# A nanobody against a bacterial CRM domain

How does a protein grip a surface that water already suits so well? Our target, a bacterial CRM domain-containing protein, posed that problem with a site of glutamate-rich helices, a stretch of strand and a polar loop. Burying such groups costs them their water, and a binder has to repay that cost.

Nothing was tested at the bench: every structure and every effect on binding was computed.

The target: MKPAQRAYLRRLAHPLPVTVMIGKNGLTEGILAKIEQELNAHELIKVRFLDHKDMKQSLTETIVSETGADLVAIIGHTAILFRQHADPTQRKIQV

The starting nanobody: EVQLLESGGGLVQPGGSLRLSCAASGFTFSSGDSYWVRQAPGKGPEWVSTIYGYSGNTYYADSVKGRFTISRDNSKNTLYLQMNSLRAEDTAVYYCAKRVNTISGNRRDYRGQGTLVTVSS

Predicted starting complex, target first:
Amino acid sequence: MKPAQRAYLRRLAHPLPVTVMIGKNGLTEGILAKIEQELNAHELIKVRFLDHKDMKQSLTETIVSETGADLVAIIGHTAILFRQHADPTQRKIQV
Amino acid sequence: EVQLLESGGGLVQPGGSLRLSCAASGFTFSSGDSYWVRQAPGKGPEWVSTIYGYSGNTYYADSVKGRFTISRDNSKNTLYLQMNSLRAEDTAVYYCAKRVNTISGNRRDYRGQGTLVTVSS
């Protein structure tokens, strides 16, 4: 992802709510399925670490590799993720 | 080394069916997104279908909805495309593909050499 695209997506993400929270149980298959569902529905999402904050870098690396999402930014304890819809006609965000 | 090998193409009459297979080595289809792309003679590549690993969600181009079904068999590390009610416009080289991404943003799409499907009367 090019720096200009990342900057654009970060600005676009600013008003968005967090839709996925990672708690004490960490990054489960259920959480990964939820992340995929949110990416399919919204393309640009926020995932917040409520626990495991010292591992947020490594957990985010796993999310990126397992879902194919791009990491836009990690701000505090929130990871901003982007993945365009597979169907080009359903894409909401152009980069 | 990552390798994808498509098979199952051939000559078929309109209305016929084919099942394409894509065997993978060096990675698994069980995670991320896996997809089919086709390229008709003289045309650019066209996305056909995608399957996601954790949600299991499938998506299809409008041109193939209701006729094509994407699936995978994780025990064989193989991706499939069942093509029914084939039409002349489905004639193309079909490629299976896998998207791989890293936290640094280095996105790589792997695809095979393709398998030719010809739909002709």
């Amino acid at each position: 992802m090019k720096p200009a695209q990342r900057a654009y997506l970060r600005r676009l993400a600013h008003p968005l709510p967090v839709t996925v929270m990672i708690g004490k149980n960490g990054l489960t298959e259920g959480i990964l399925a939820k992340i995929e569902q949110e990416l399919n529905a919204h393309e640009l999402i926020k995932v917040r670490f409520l626990d495991h904050k010292d591992m947020k870098q490594s957990l985010t690396e796993t999310i990126v590799s397992e879902t194919g999402a791009d990491l836009v930014a990690i701000i505090g304890h929130t990871a901003i993720l982007f993945r365009q819809h597979a169907d080009p006609t359903q894409r909401k965000i152009q980069v | 080394e990552v390798q994808l090998l498509e098979s199952g193409g051939g000559l078929v009459q309109p209305g016929g069916s084919l099942r394409l297979s894509c065997a993978a080595s060096g990675f698994t289809f069980s995670s991320g997104d896996s997809y089919w792309v086709r390229q008709a003679p003289g045309k650019g590549p066209e996305w056909v279908s995608t399957i996601y690993g954790y949600s299991g969600n499938t998506y299809y181009a409008d041109s193939v909805k209701g006729r094509f079904t994407i699936s995978r068999d994780n025990s064989k590390n193989t991706l499939y495309l069942q093509m029914n009610s084939l039409r002349a416009e489905d004639t193309a080289v079909y490629y299976c593909a896998k998207r791989v991404n890293t936290i640094s943003g280095n996105r790589r799409d792997y695809r095979g050499q393709g398998t030719l499907v010809t739909v002709s009367s």

Numbering runs sequentially along each chain, without an antibody scheme. Each variant was built on and compared with the reference, the best design up to that point.

## CDR2 and CDR3 along the helices, strand and loop

The first swap, Tyr52Val in CDR2, seemed to hurt predicted binding badly. The tyrosine had rested against the target's Asn40, Arg83 and Ala86, and with valine the complex could not be placed reliably. A short, branched side chain probably could not span what the ring had covered.

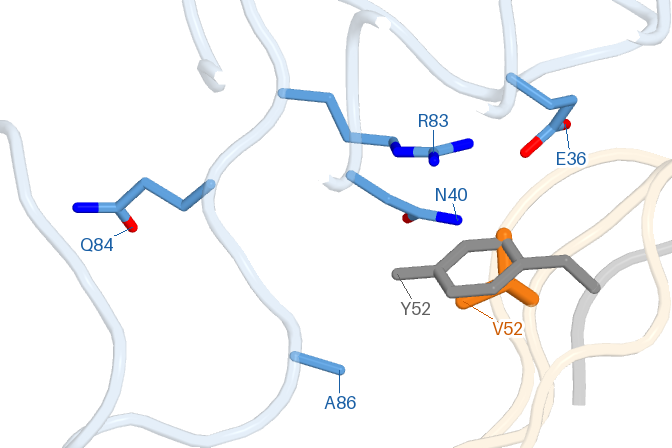
Tyr52Val, with the old side chain gray, the new one orange, and target residues including Asn40, Arg83 and Ala86 blue. Throughout, dashed lines are the polar contacts of just the one model drawn; some don't hold up in repeat predictions, and the text doesn't count them.

The binder bearing Asn101Tyr, in CDR3, fell far below the reference in predicted binding. Asparagine had nestled against the target's Val64 and Gly68, hydrogen-bonding to Asp70 and the Ala69 backbone. Tyrosine gave no trustworthy pose, perhaps because its ring could not reproduce the small amide's bonding geometry.

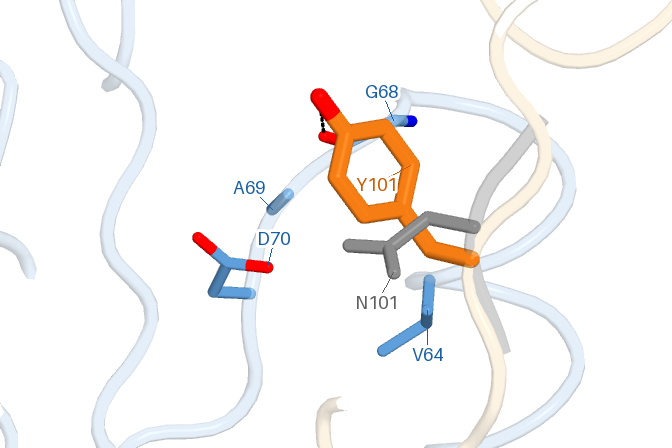
Asn101Tyr beside target Val64, Gly68, Ala69 and Asp70.

Ser55Asp, in CDR2, was predicted to weaken binding. Serine had hydrogen-bonded to the target's Glu36 through both backbone and side chain. The new pose was uncertain, but trading a hydrogen-bond donor for a negative charge beside a glutamate suggested repulsion.

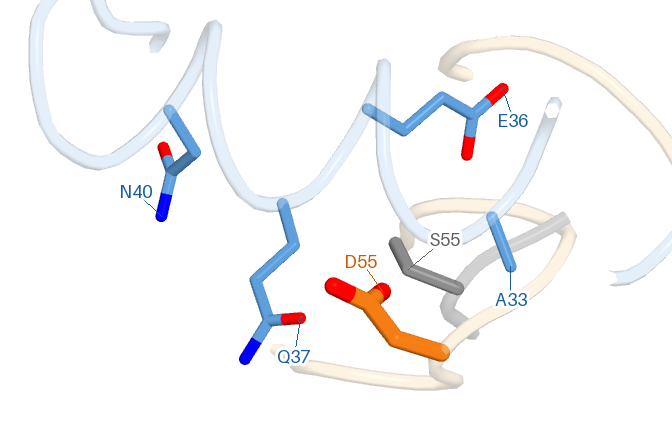
Ser55Asp near target Ala33, Glu36, Gln37 and Asn40.

Next door, Tyr54Phe was evaluated, and the computed call was neutral. The ring stayed against the target's Leu32, Ala33 and Glu66, leaving Glu36 and reaching Glu29. The hydroxyl's bond to Glu66 disappeared, while new backbone bonds to the target's Glu66 and Ser65 may have compensated. The reference kept tyrosine.

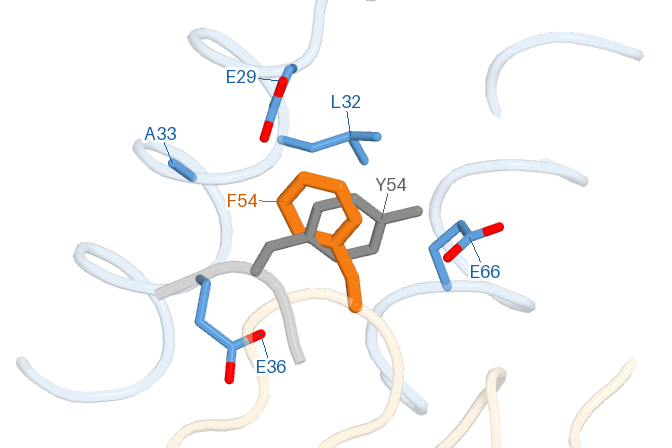
Tyr54Phe among target Glu29, Leu32, Ala33, Glu36 and Glu66.

Then Thr50Ala, in CDR2: a far worse binder, by prediction. Threonine had leaned on Ala86 in the target's loop, and alanine left no dependable pose. Trimming the side chain may have opened a gap.

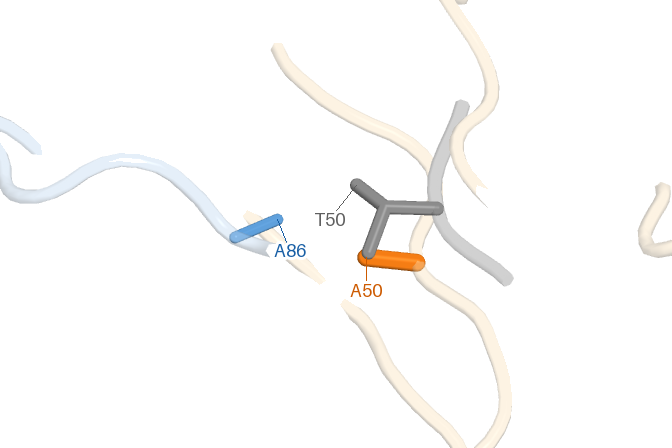
Thr50Ala opposite target Ala86.

Gly53His, also in CDR2, seemed not to matter for modelled binding and was not kept. Glycine had only grazed the target's Glu36, and histidine found no lasting partner, so the added ring apparently stayed out of the way.

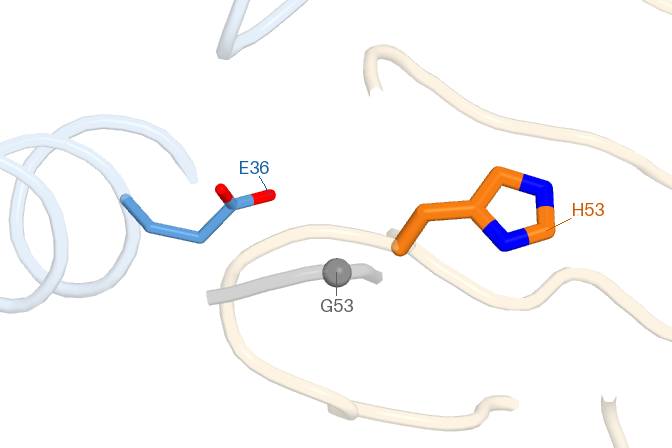
Gly53His near target Glu36.

The variant carrying Tyr59Thr was predicted to underperform the reference. This CDR2 tyrosine had hydrogen-bonded to the target's Asn40 and lain across Asn40, His85 and Ala86. Threonine yielded no convincing complex; it had a hydroxyl too, but presumably lacked the reach.

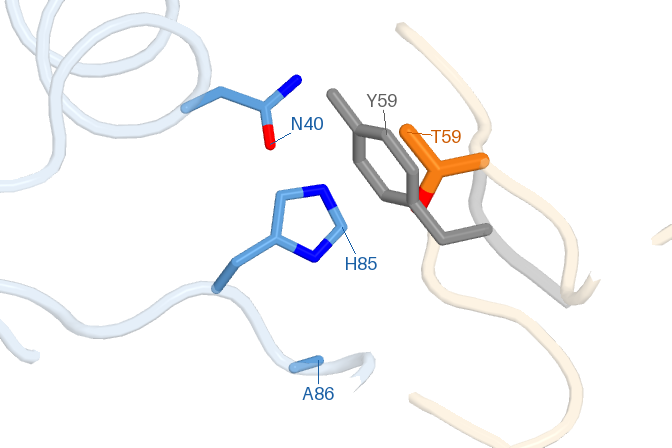
Tyr59Thr facing target Asn40, His85 and Ala86.

Thr50Phe sharply weakened computed binding. Threonine's contact with the target's Ala86 gave way to an unresolved pose. Since both alanine and phenylalanine fared badly, the space probably suited something close to threonine in size and shape.

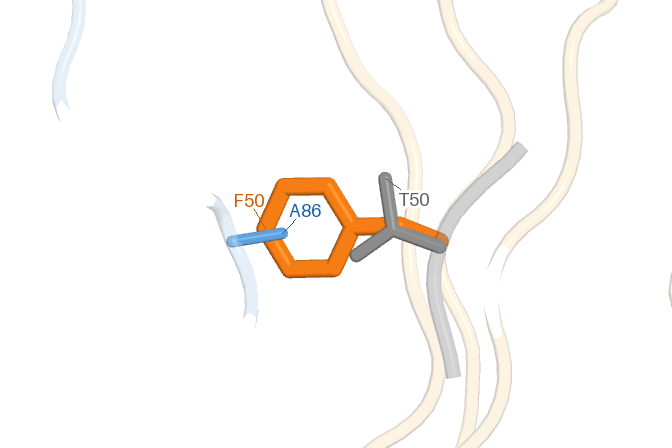
Thr50Phe opposite target Ala86.

## CDR1 beside the target's loops

Asp33Val, in CDR1, drew a favorable prediction and became the reference. Aspartate had held no stable contact, whereas valine brushed the target's Thr67, Gly68 and Arg83. Elsewhere, binder Ser31 gained a hydrogen bond to target Glu66 and binder Tyr54 reached target Glu29, although binder Tyr52 left target Ala86. Removing an unpartnered negative charge near an acidic surface may have mattered more than valine's light touch.

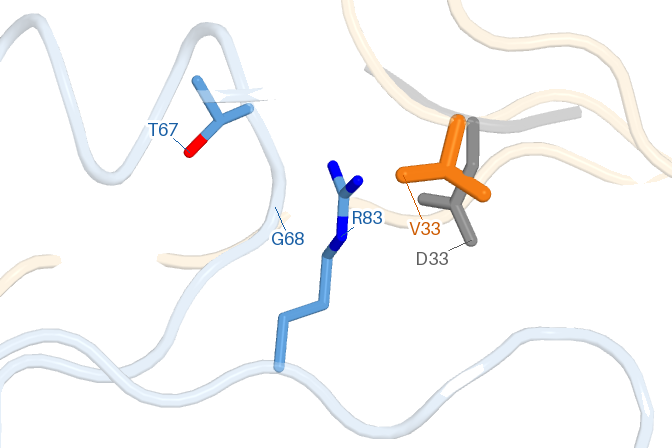
Asp33Val near target Thr67, Gly68 and Arg83.

## Around the target's Asp70 and Asn40

With Val33 in place came Asn101Leu: a worse predicted binder. Leucine sat against the target's Gly68 and Ala69, but the hydrogen bonds to their backbones and to Asp70 were gone. Binder Tyr59 also lost its hold on target Asn40. Similar size apparently could not substitute for polarity.

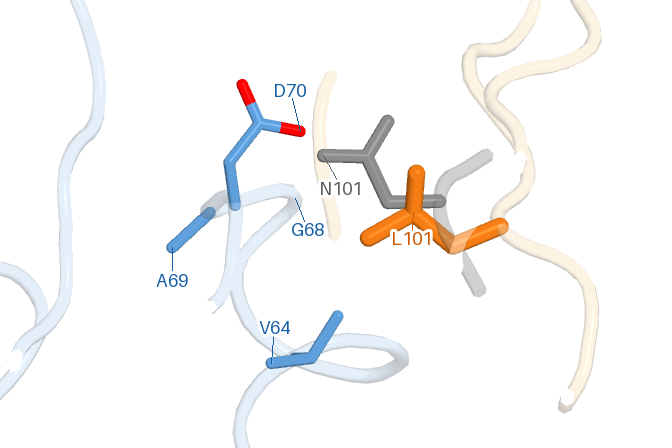
Asn101Leu beside target Val64, Gly68, Ala69 and Asp70.

Tyr59Thr, repeated on this reference, again seemed to hurt predicted binding. This time there was a pose to read: threonine only skimmed the target's His85 and Ala86 and missed Asn40 altogether, supporting the idea that it was too short.

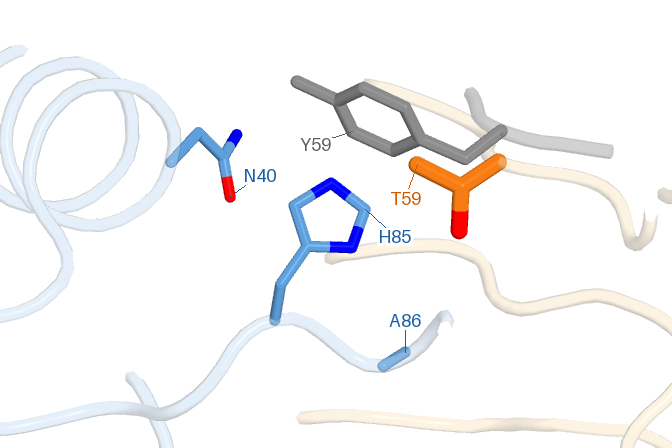
Tyr59Thr with target Asn40, His85 and Ala86.

The binder bearing Asn101Ile trailed the reference in computed binding. Isoleucine preserved the packing against the target's Val64 and Gly68 but none of the hydrogen bonds, and binder Ile103 slipped off target Leu71. All three replacements thus pointed to the amide as the useful feature.

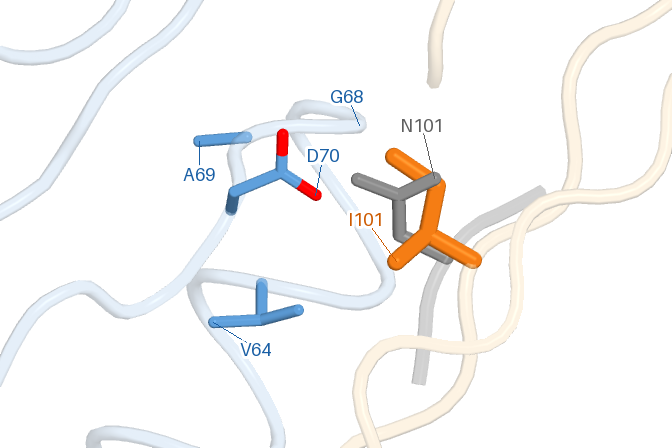
Asn101Ile beside target Val64, Gly68, Ala69 and Asp70.

Tyr52Ser was predicted to weaken binding. Serine found a hydrogen bond to the target's Glu36 but gave up Asn40 and Arg83, while binder Tyr54 lost its contacts with target Ala33 and Glu36. As with valine, the missing ring was the likely cost.

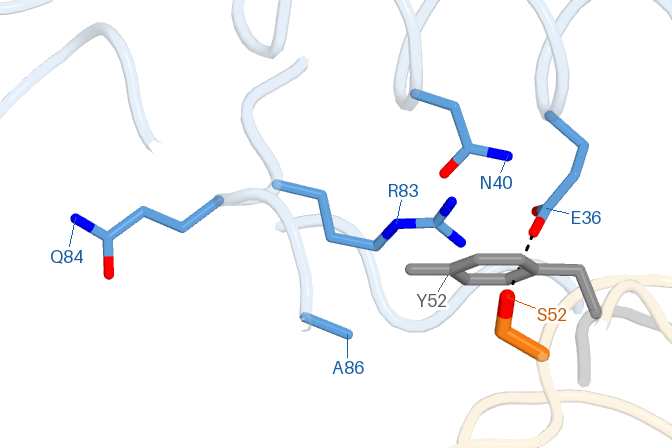
Tyr52Ser among target Glu36, Asn40, Arg83 and Ala86.

For Asn57Glu, in CDR2, the computed call was strongly favorable, and the swap joined Val33 in the reference. Asparagine had scarcely reached the target's Gln37 and Asn40. Glutamate packed against both and hydrogen-bonded to Asn40, as binder Tyr59 gave up its own bond there and binder Ile103 lost touch with target Thr60. The extra length probably brought the carboxylate to neutral amides, which can donate hydrogen bonds. Even on an acidic surface, an added acid has to be judged by its immediate neighbors.

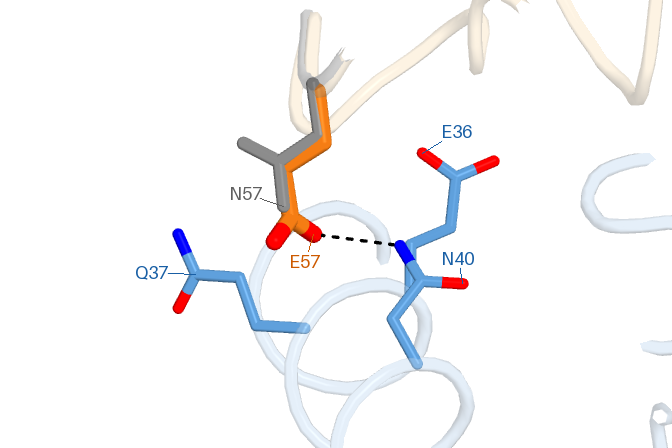
Asn57Glu facing target Glu36, Gln37 and Asn40.

## The CDR1 and CDR3 flanks

Then Ser34Asn, in CDR1: a better binder by prediction, and it was carried forward. Neither residue touched the target consistently, so the contacts did not explain the gain.

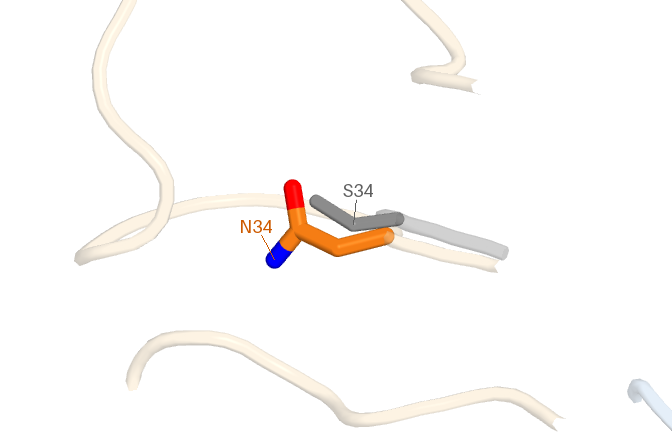
Ser34Asn, with no target residue close enough to draw.

Ile103Arg, in CDR3, seemed to make no difference to predicted binding. Isoleucine had lain against the target's Thr60, Glu61 and Leu71. Arginine instead formed a salt bridge with Glu61 and hydrogen bonds to the target's Ser58 and Thr62. Those bonds may only have repaid the lost packing and the cost of stripping water from a charge. The reference kept isoleucine.

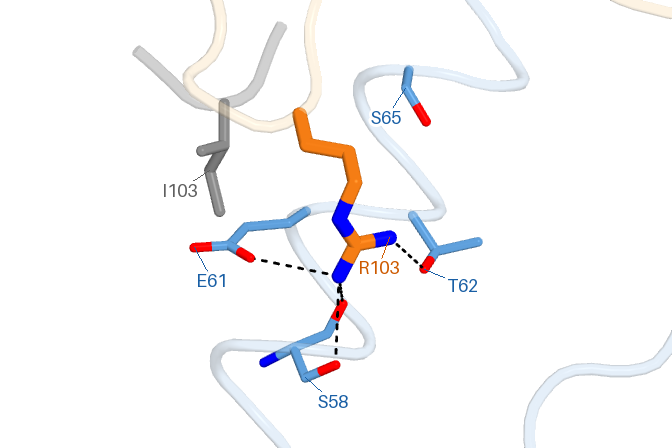
Ile103Arg near target Ser58, Glu61, Thr62 and Ser65, with the old binder laid onto the new pose.

## The whole interface

The best design was Asp33Val+Ser34Asn+Asn57Glu, predicted to bind far better than the start, with a confidently modelled interface.

Its sequence: EVQLLESGGGLVQPGGSLRLSCAASGFTFSSGVNYWVRQAPGKGPEWVSTIYGYSGETYYADSVKGRFTISRDNSKNTLYLQMNSLRAEDTAVYYCAKRVNTISGNRRDYRGQGTLVTVSS

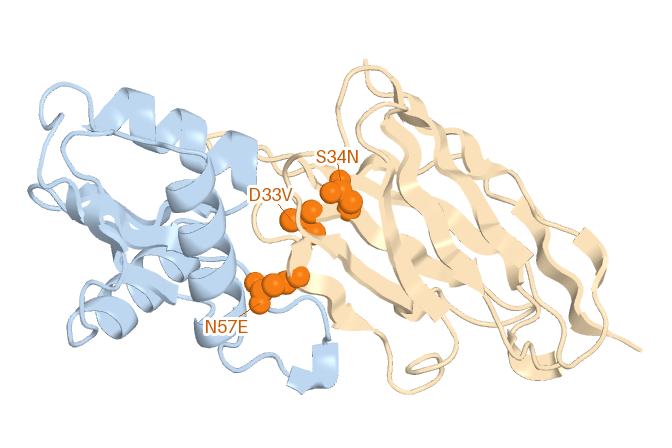
The final complex, with the target pale blue, the binder pale orange and the side chains that differ from the start as orange spheres.

So what did this target want? The predictions favored a CDR2 with large aromatic side chains at 52 and 59, reaching the target's Asn40 and the loop around Arg83 and His85. They favored threonine at 50, a ring at 54 with or without its hydroxyl, a small hydrogen-bond donor at 55 facing target Glu36, and glutamate at 57 against the target's amides.

In CDR3, they preferred asparagine at 101, bonded to the target's backbone and Asp70, while 103 accepted either hydrophobic packing or a salt bridge. In CDR1, they favored valine at 33 and, for unclear reasons, asparagine at 34. Binder Trp47 against the target's loop and the backbone bond from binder Gly32 to target Glu66 also formed part of the interface, though neither residue was varied.

What the predictions discouraged was shrinking the rings at 52 and 59, making 50 smaller or much larger, replacing the amide at 101 with a greasy or bulky group, and placing aspartate at 33 or 55.